# Fitting a helical minibinder to a restriction enzyme subunit

Our target was a bacterial restriction endonuclease subunit S. The site was a largely helical surface, where aromatic side chains lay beside polar and acidic ones.

The target sequence: DVVPLGELGKIGNGSTPKKSVPEYWDGGTFPWLTSAKVYDSEIRGADHFVTPIALRECHLPVLSPGAVLVAITGQGKTLGHCAELRIEATINQHLAYVQTDTERILPQFLRYYLETQYDYLRQVASGGGSTKGALTCAFLRTLQVPVPSLAEQRDIA

The starting minibinder, 65 residues long: MSKEEKELKAFKRYFERGFKANLKELKKAGKKGKNKKEFKAAQKQSKKNFEAAFKLFSRRILRKQ

Structure prediction before any mutation:
């Protein structure tokens, strides 16, 4: 009925390959996303790309369409925003991913729910005070999510 | 009330259930923290913000119909 987000998909974050190492970037064709992309709501493309060498060496998650991304750091109002991934991609360290278990939760339903939790997420990041902080993957795994039947979830999508 | 509006009302109950479970967890963390007064005020505002966010979400969904 209400379950932790960690039961609904694999959760992790990404990294930024050293920009001074051209083998990580030159000729790359694999999308690498920064937190600015959460404002797309549905991410269908990337402005940056990495190579297979970066994927192997830089601890980058390989994400499939249907992942939901959450900004876990950032200045201004970015922290707490989320977007649905519609392409294969990896991400930097300012994003967390939920690679959804689509037999239990639809990515669009999860994104809509998380949009209504924006203020809650920012409160957690600040520890209830006025100073902005960060969210952790450990916290995200504990976030409580309503899980109606897939048929009910599809009615909203 | 239209079919879509009935469905959104049911979804509000689902989303609200998740929101309340999260606030309960946040309240437990706040009782252990040193900023209890600020935390309590933030929780009250958070409920108002959830209601506003769901209303905007609802309008977006109904517009797609």
């Amino acid at each position: 009925d209400v379950v932790p987000l960690g039961e609904l998909g694999k959760i992790g974050n990404g990294s930024t390959p050293k920009k001074s190492v051209p083998e990580y970037w030159d000729g790359g064709t694999f999308p690498w996303l920064t937190s600015a992309k959460v404002y797309d709501s549905e991410i269908r493309g990337a402005d940056h790309f990495v190579t297979p060498i970066a994927l192997r060496e830089c601890h980058l998650p390989v994400l499939s369409p249907g992942a939901v991304l959450v900004a876990i750091t950032g200045q201004g109002k970015t922290l707490g925003h989320c977007a649905e991934l519609r392409i294969e991609a990896t991400i930097n360290q300012h994003l967390a991913y939920v690679q959804t278990d689509t037999e239990r939760i639809l990515p669009q339903f999860l994104r809509y729910y998380l949009e209504t939790q924006y203020d809650y997420l920012r409160q957690v990041a600040s520890g209830g005070g006025s100073t902005k902080g960060a969210l952790t993957c450990a916290f995200l795994r504990t976030l409580q999510v309503p899980v109606p039947s897939l048929a009910e979830q599809r009615d909203i999508a | 009330m239209s079919k879509e509006e009935k469905e959104l009302k049911a979804f509000k109950r689902y989303f609200e259930r998740g929101f309340k479970a999260n606030l309960k967890e946040l309240k437990k963390a706040g009782k252990k923290g040193k900023n209890k007064k600020e935390f309590k005020a933030a929780q009250k505002q958070s409920k108002k913000n959830f209601e506003a966010a769901f209303k905007l979400f609802s309008r977006r969904i109904l517009r797609k119909q």

The binder's first helix ran from target D155 and I156, past F109 and Y113, to Y120 and Q144. Its second helix lay along target Y112, T116 and D119. All the structures and binding effects here were computed, and none was measured. Each trial began from the best design so far.

## Along the first helix

Trial 1 was Y14→E + E38→D. Binder Y14 had rested against target P148 and hydrogen-bonded to E152, while binder E38 only grazed target G129. Predicted affinity fell steeply, and no reliable bound arrangement emerged. Trading a ring for a negative charge beside acidic E152 was a plausible cause, though the substitutions were not separated.

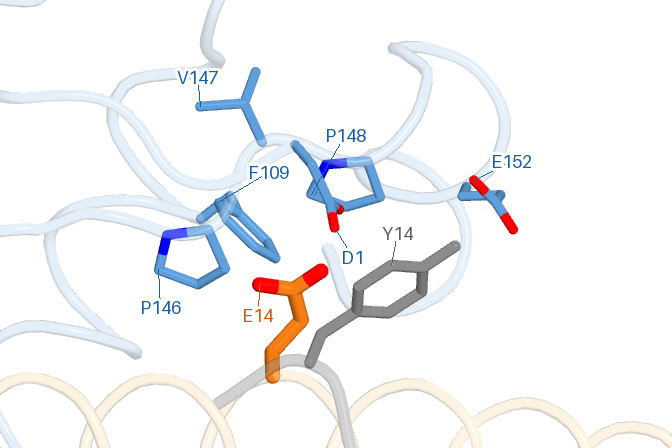
Y14→E laid onto the earlier design's pose near target P148 and E152, with the old side chain gray, the new one orange and target residues blue. Throughout, dashed lines are the polar contacts of just the one model drawn; the text counts only contacts that most of the models share.

Trial 2 made L23→Q, at a leucine that just brushed target Y120. This scored above the starting design and was carried forward. The glutamine lightly touched target Y120 and Q123, while binder G18, F19 and L26 lost contacts with target Y113, Q117 and V124, respectively. An amide may have suited this polar edge, but the contacts did not clearly explain the gain.

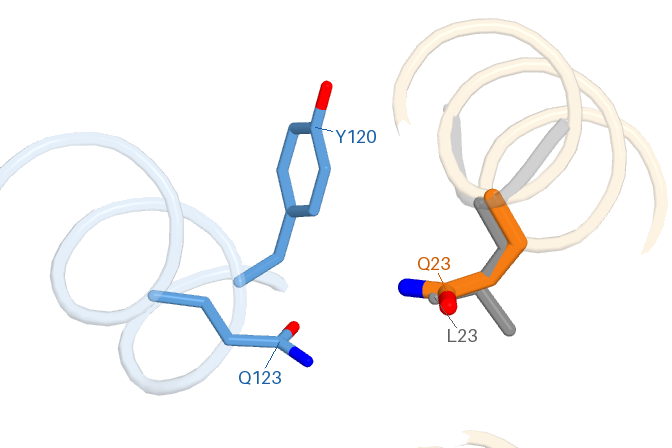
L23→Q beside target Y120 and Q123.

In trial 3, N22→S shortened a residue that lay against target Y120 and Q144, hydrogen-bonding to Y113 and the Q144 backbone. The substitution was predicted to weaken binding greatly, leaving the binder's placement uncertain. Asparagine's amide can donate and accept hydrogen bonds at separate atoms, and serine probably could not span the same partners.

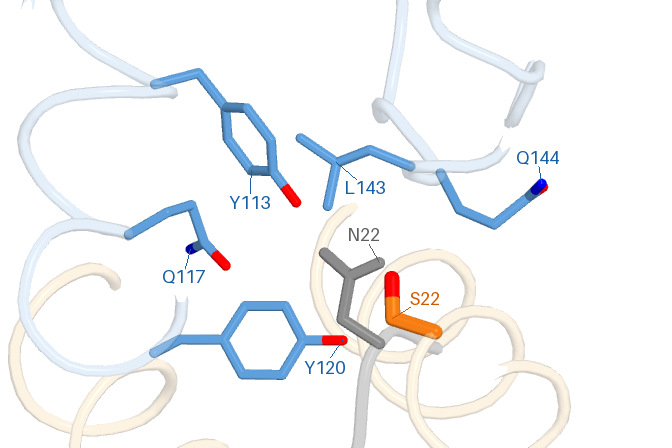
N22→S among target Y113, Y120 and Q144.

## The aromatic face of both helices

Trial 4 combined E7→D + F50→W. Binder E7 had sat against the like-charged target D155, and binder F50 against target T116. The pair scored far below the best design so far, with no dependable model of the complex. Tryptophan may have been too bulky, while aspartate kept the negative charge, but neither could be blamed alone.

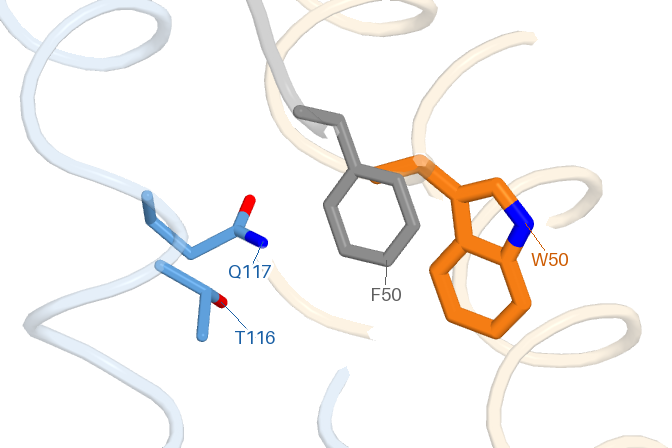
F50→W near target T116 and Q117.

With Y14→W + A53→G, trial 5 changed the tyrosine at target P148 and E152 and an alanine touching target T116. Predicted affinity dropped sharply, and the binder could not be placed with confidence. Tryptophan lacks tyrosine's hydroxyl, and glycine both removes a methyl group and tends to loosen helices, so either could have contributed.

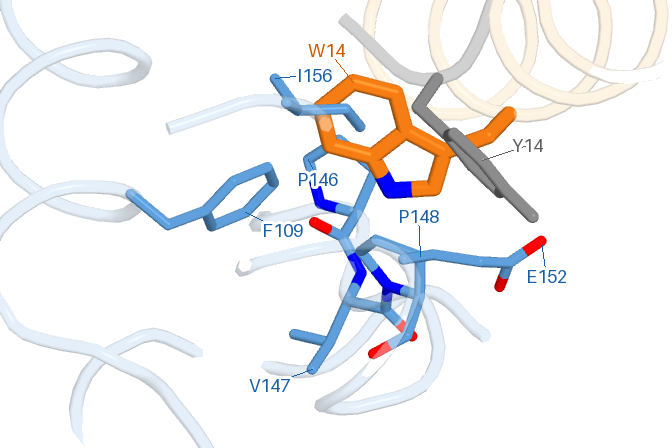
Y14→W beside target P146, P148 and E152.

Trial 6 brought F15→H + F54→S. Binder F15 had nestled among target F109, Y112, Y113 and T116, whereas binder F54 scarcely reached target T116. Binding was predicted to weaken severely, and no trustworthy pose remained. A polar histidine probably suited that aromatic patch poorly, although losing F54 might also have disturbed the binder's own packing.

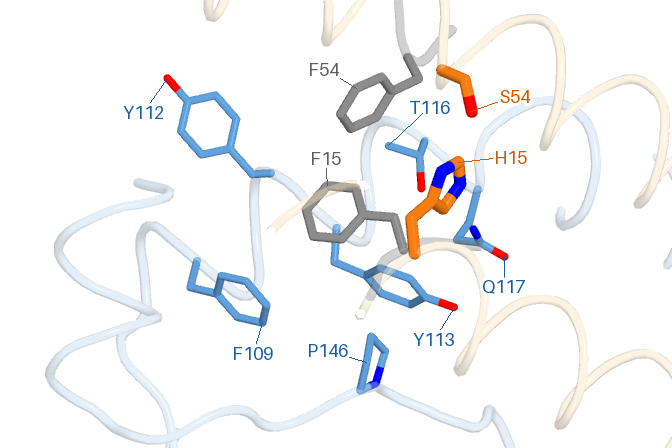
F15→H + F54→S with target F109, Y112, Y113 and T116.

Trial 7 was a single substitution, Y14→K, at the ring that covered target P148 and hydrogen-bonded to E152. It scored far below the best design so far and gave no convincing complex. We might have expected lysine to pair with the glutamate, but an opposite charge apparently could not replace tyrosine's flat surface and hydroxyl.

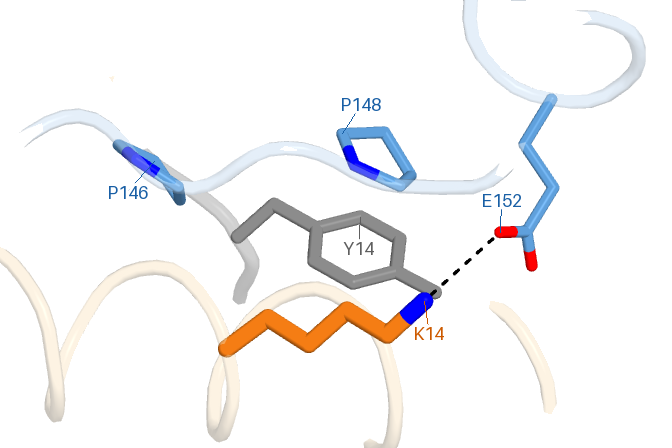
Y14→K near target P146, P148 and E152.

Next came E25→P + F57→Y in trial 8. Binder E25 had skimmed target Q144, and binder F57 had leaned on target Y112 and I156. Predicted affinity fell a long way, and the binding geometry became uncertain. Proline lacks the backbone NH that a helix uses, making it a likely culprit, but the added hydroxyl at position 57 was not tested alone.

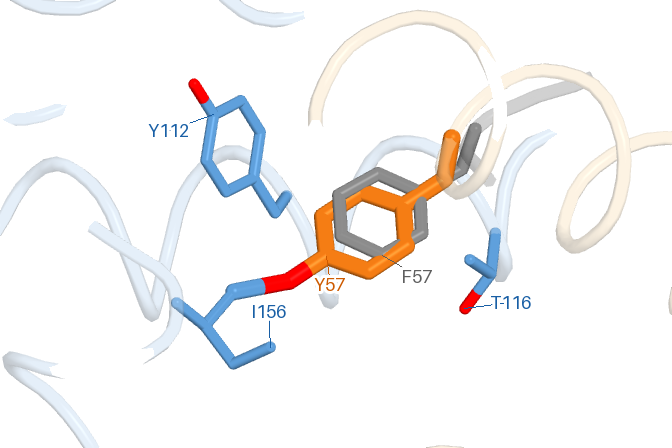
F57→Y beside target Y112, T116 and I156.

## The two ends of the interface

Trial 9 made F11→N. The phenylalanine had spread across target F109, E152, Q153, D155 and I156. This was predicted to weaken binding. Asparagine retained only I156, and although binder F15 and R17 gained contacts with target I156 and V2, respectively, these apparently did not make up for the missing ring.

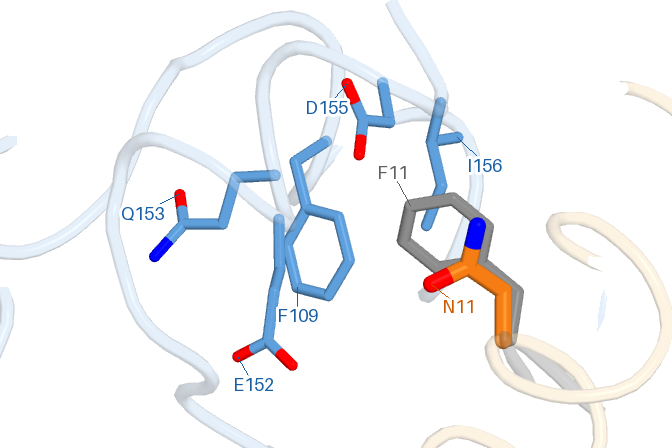
F11→N facing target F109, E152, Q153 and I156.

At the other end, trial 10 tried Q23→R + E25→Q. Binder Q23 had lightly touched target Y120 and Q123, as binder E25 had target Q144. Predicted affinity fell. Arginine brushed only Y120, and the new glutamine grazed target Y120, T142 and Q144. Losing the touch on Q123 may have mattered, but such faint contacts explained little.

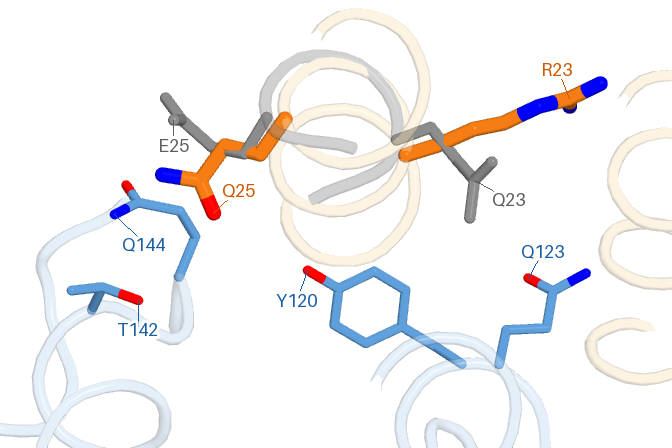
Q23→R + E25→Q near target Y120, Q123, T142 and Q144.

Trial 11, F11→E, returned to the ring lying between target F109 and the helix carrying E152, D155 and I156. The variant scored far below the best design so far. Like asparagine, glutamate kept only I156. Its larger penalty suggested an added cost for bringing negative charge near two target acids.

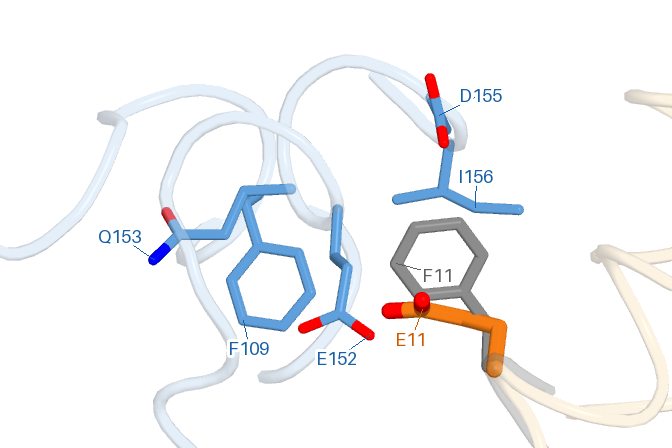
F11→E near target F109, E152, D155 and I156.

In trial 12, F11→Y added a hydroxyl to that same ring against target F109 and the acidic helix. Predicted affinity rose, and Y11 joined Q23 in the best design so far. Tyrosine stayed against F109 and I156 and hydrogen-bonded to the backbone of target E152 and Q153, while binder L8 also reached I156. The gain probably came from adding polar bonds without giving up the ring.

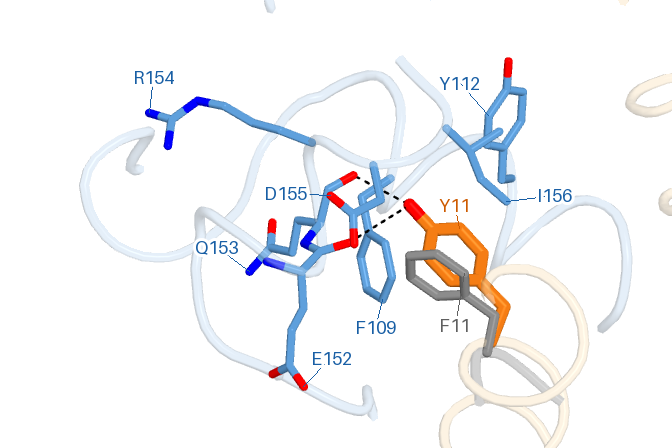
F11→Y with target F109, E152, Q153 and I156.

## Around target I156 and beyond

Trial 13 put I61→E into the second helix, where isoleucine had lain against target Y112 and I156. Binding was predicted to weaken. Glutamate hydrogen-bonded to Y112 and still touched I156, but binder F57 lost its contact with target T116. The new bond may not have repaid the cost of drawing a charge out of water onto a hydrophobic surface.

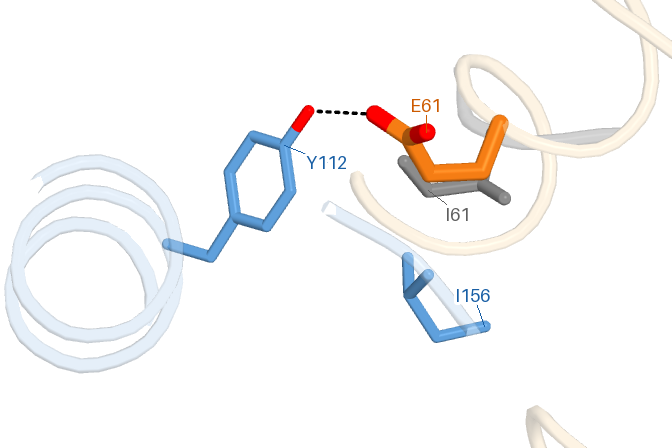
I61→E beside target Y112 and I156.

Trial 14, Y11→S, replaced the tyrosine that touched target F109 and I156 and bonded to the E152 and Q153 backbone. It scored below the best design so far. Serine kept only I156, which binder L8 and I61 no longer reached, though binder N22 gained a backbone hydrogen bond to target Y120. The hydroxyl seemed to need a ring to carry it into place.

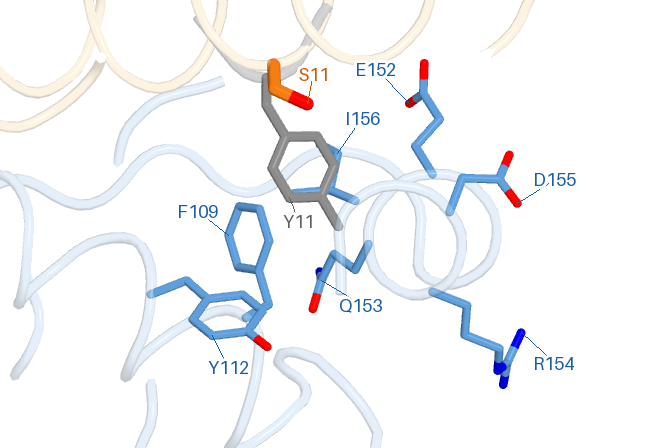
Y11→S facing target F109, E152, Q153 and I156.

In trial 15, E7→Q neutralized the glutamate lying against target D155. Predicted affinity was essentially unchanged, and the substitution was not kept. Glutamine still touched D155, while binder L8 lost target I156. Either the repulsion had been minor, or the lost contact offset its relief.

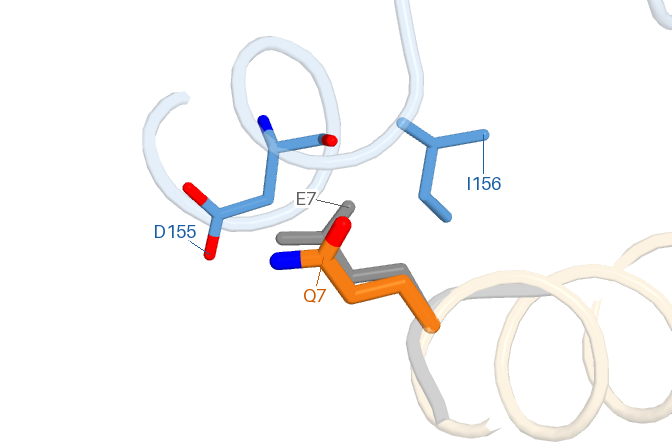
E7→Q near target D155 and I156.

Trial 16 paired Y14→L + I61→E, altering the tyrosine at target P148 and E152 and the isoleucine at target Y112 and I156. Together they were predicted to weaken binding greatly. Leucine met target F109, P146 and P148 but made no bond to E152, and glutamate only skimmed Y112 and I156. Other contacts shifted too, with binder Y11 losing F109 and binder F15 and F57 gaining I156. Since I61→E alone had cost less, losing tyrosine's ring and hydrogen bond probably added to the damage.

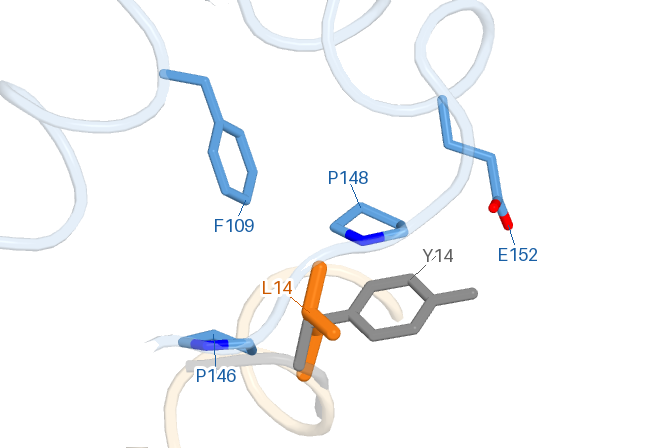
Y14→L among target F109, P146, P148 and E152.

Trial 17 was I61→L, exchanging the isoleucine on target Y112 and I156 for its isomer. Predicted affinity fell. Leucine touched the same residues, so the contacts offered no explanation, though isoleucine's branching may have fitted more closely.

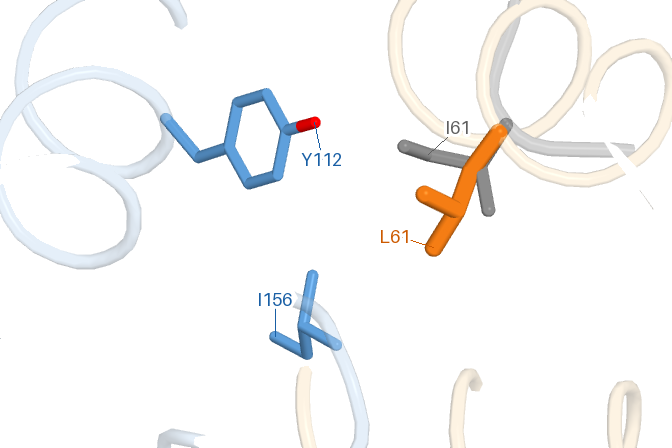
I61→L next to target Y112 and I156.

Trial 18 combined E7→V + E25→Q, replacing one glutamate against target D155 and another just within reach of target Q144. The pair scored above the best design so far and was kept. Valine met both D155 and target I156, and glutamine settled against Q144. Binder Q23 also gained a hydrogen bond to target Q123, and binder F57 a contact with I156. Closer packing at both ends may have helped, but neither substitution could take the credit alone.

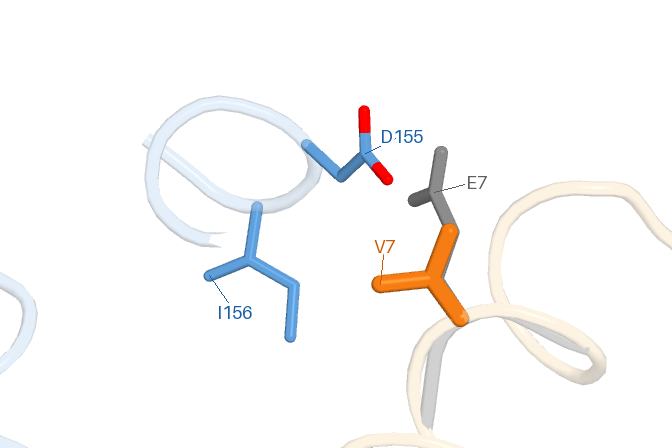
E7→V beside target D155 and I156.

## The interface as a whole

The best design overall came from trial 18 and carried E7→V + F11→Y + L23→Q + E25→Q. It scored far above the start, with a confidently modelled interface.

Its sequence: MSKEEKVLKAYKRYFERGFKANQKQLKKAGKKGKNKKEFKAAQKQSKKNFEAAFKLFSRRILRKQ

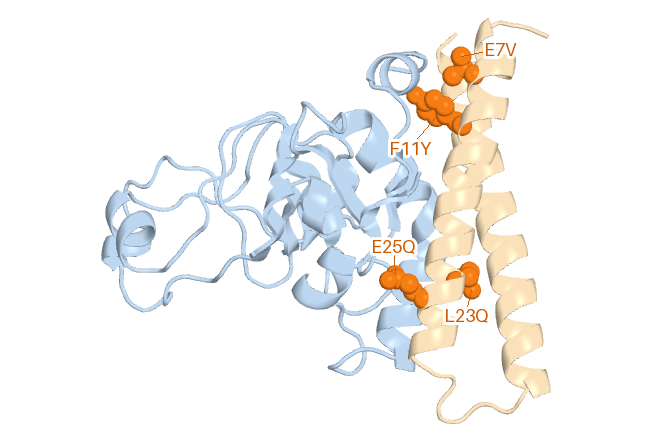
The final complex, with the target pale blue, the binder pale orange and the side chains that differ from the start as orange spheres.

So what did this target want? The predictions favored tyrosine at binder positions 11 and 14, each combining a ring with hydrogen bonding around target E152. They also favored asparagine at 22, bridging target Y113 and the Q144 backbone, and isoleucine at 61, against target Y112 and I156. Binder F15, F50 and F57 supplied further hydrophobic contact, although they were changed only in paired substitutions.

At the edges, the predictions preferred glutamine at binder position 23 and, as a pair, valine at 7 with glutamine at 25. They argued against glutamate at 11 or 61, lysine at 14, short polar replacements at 11 or 22, and, less certainly, proline or glycine within the contacting helices.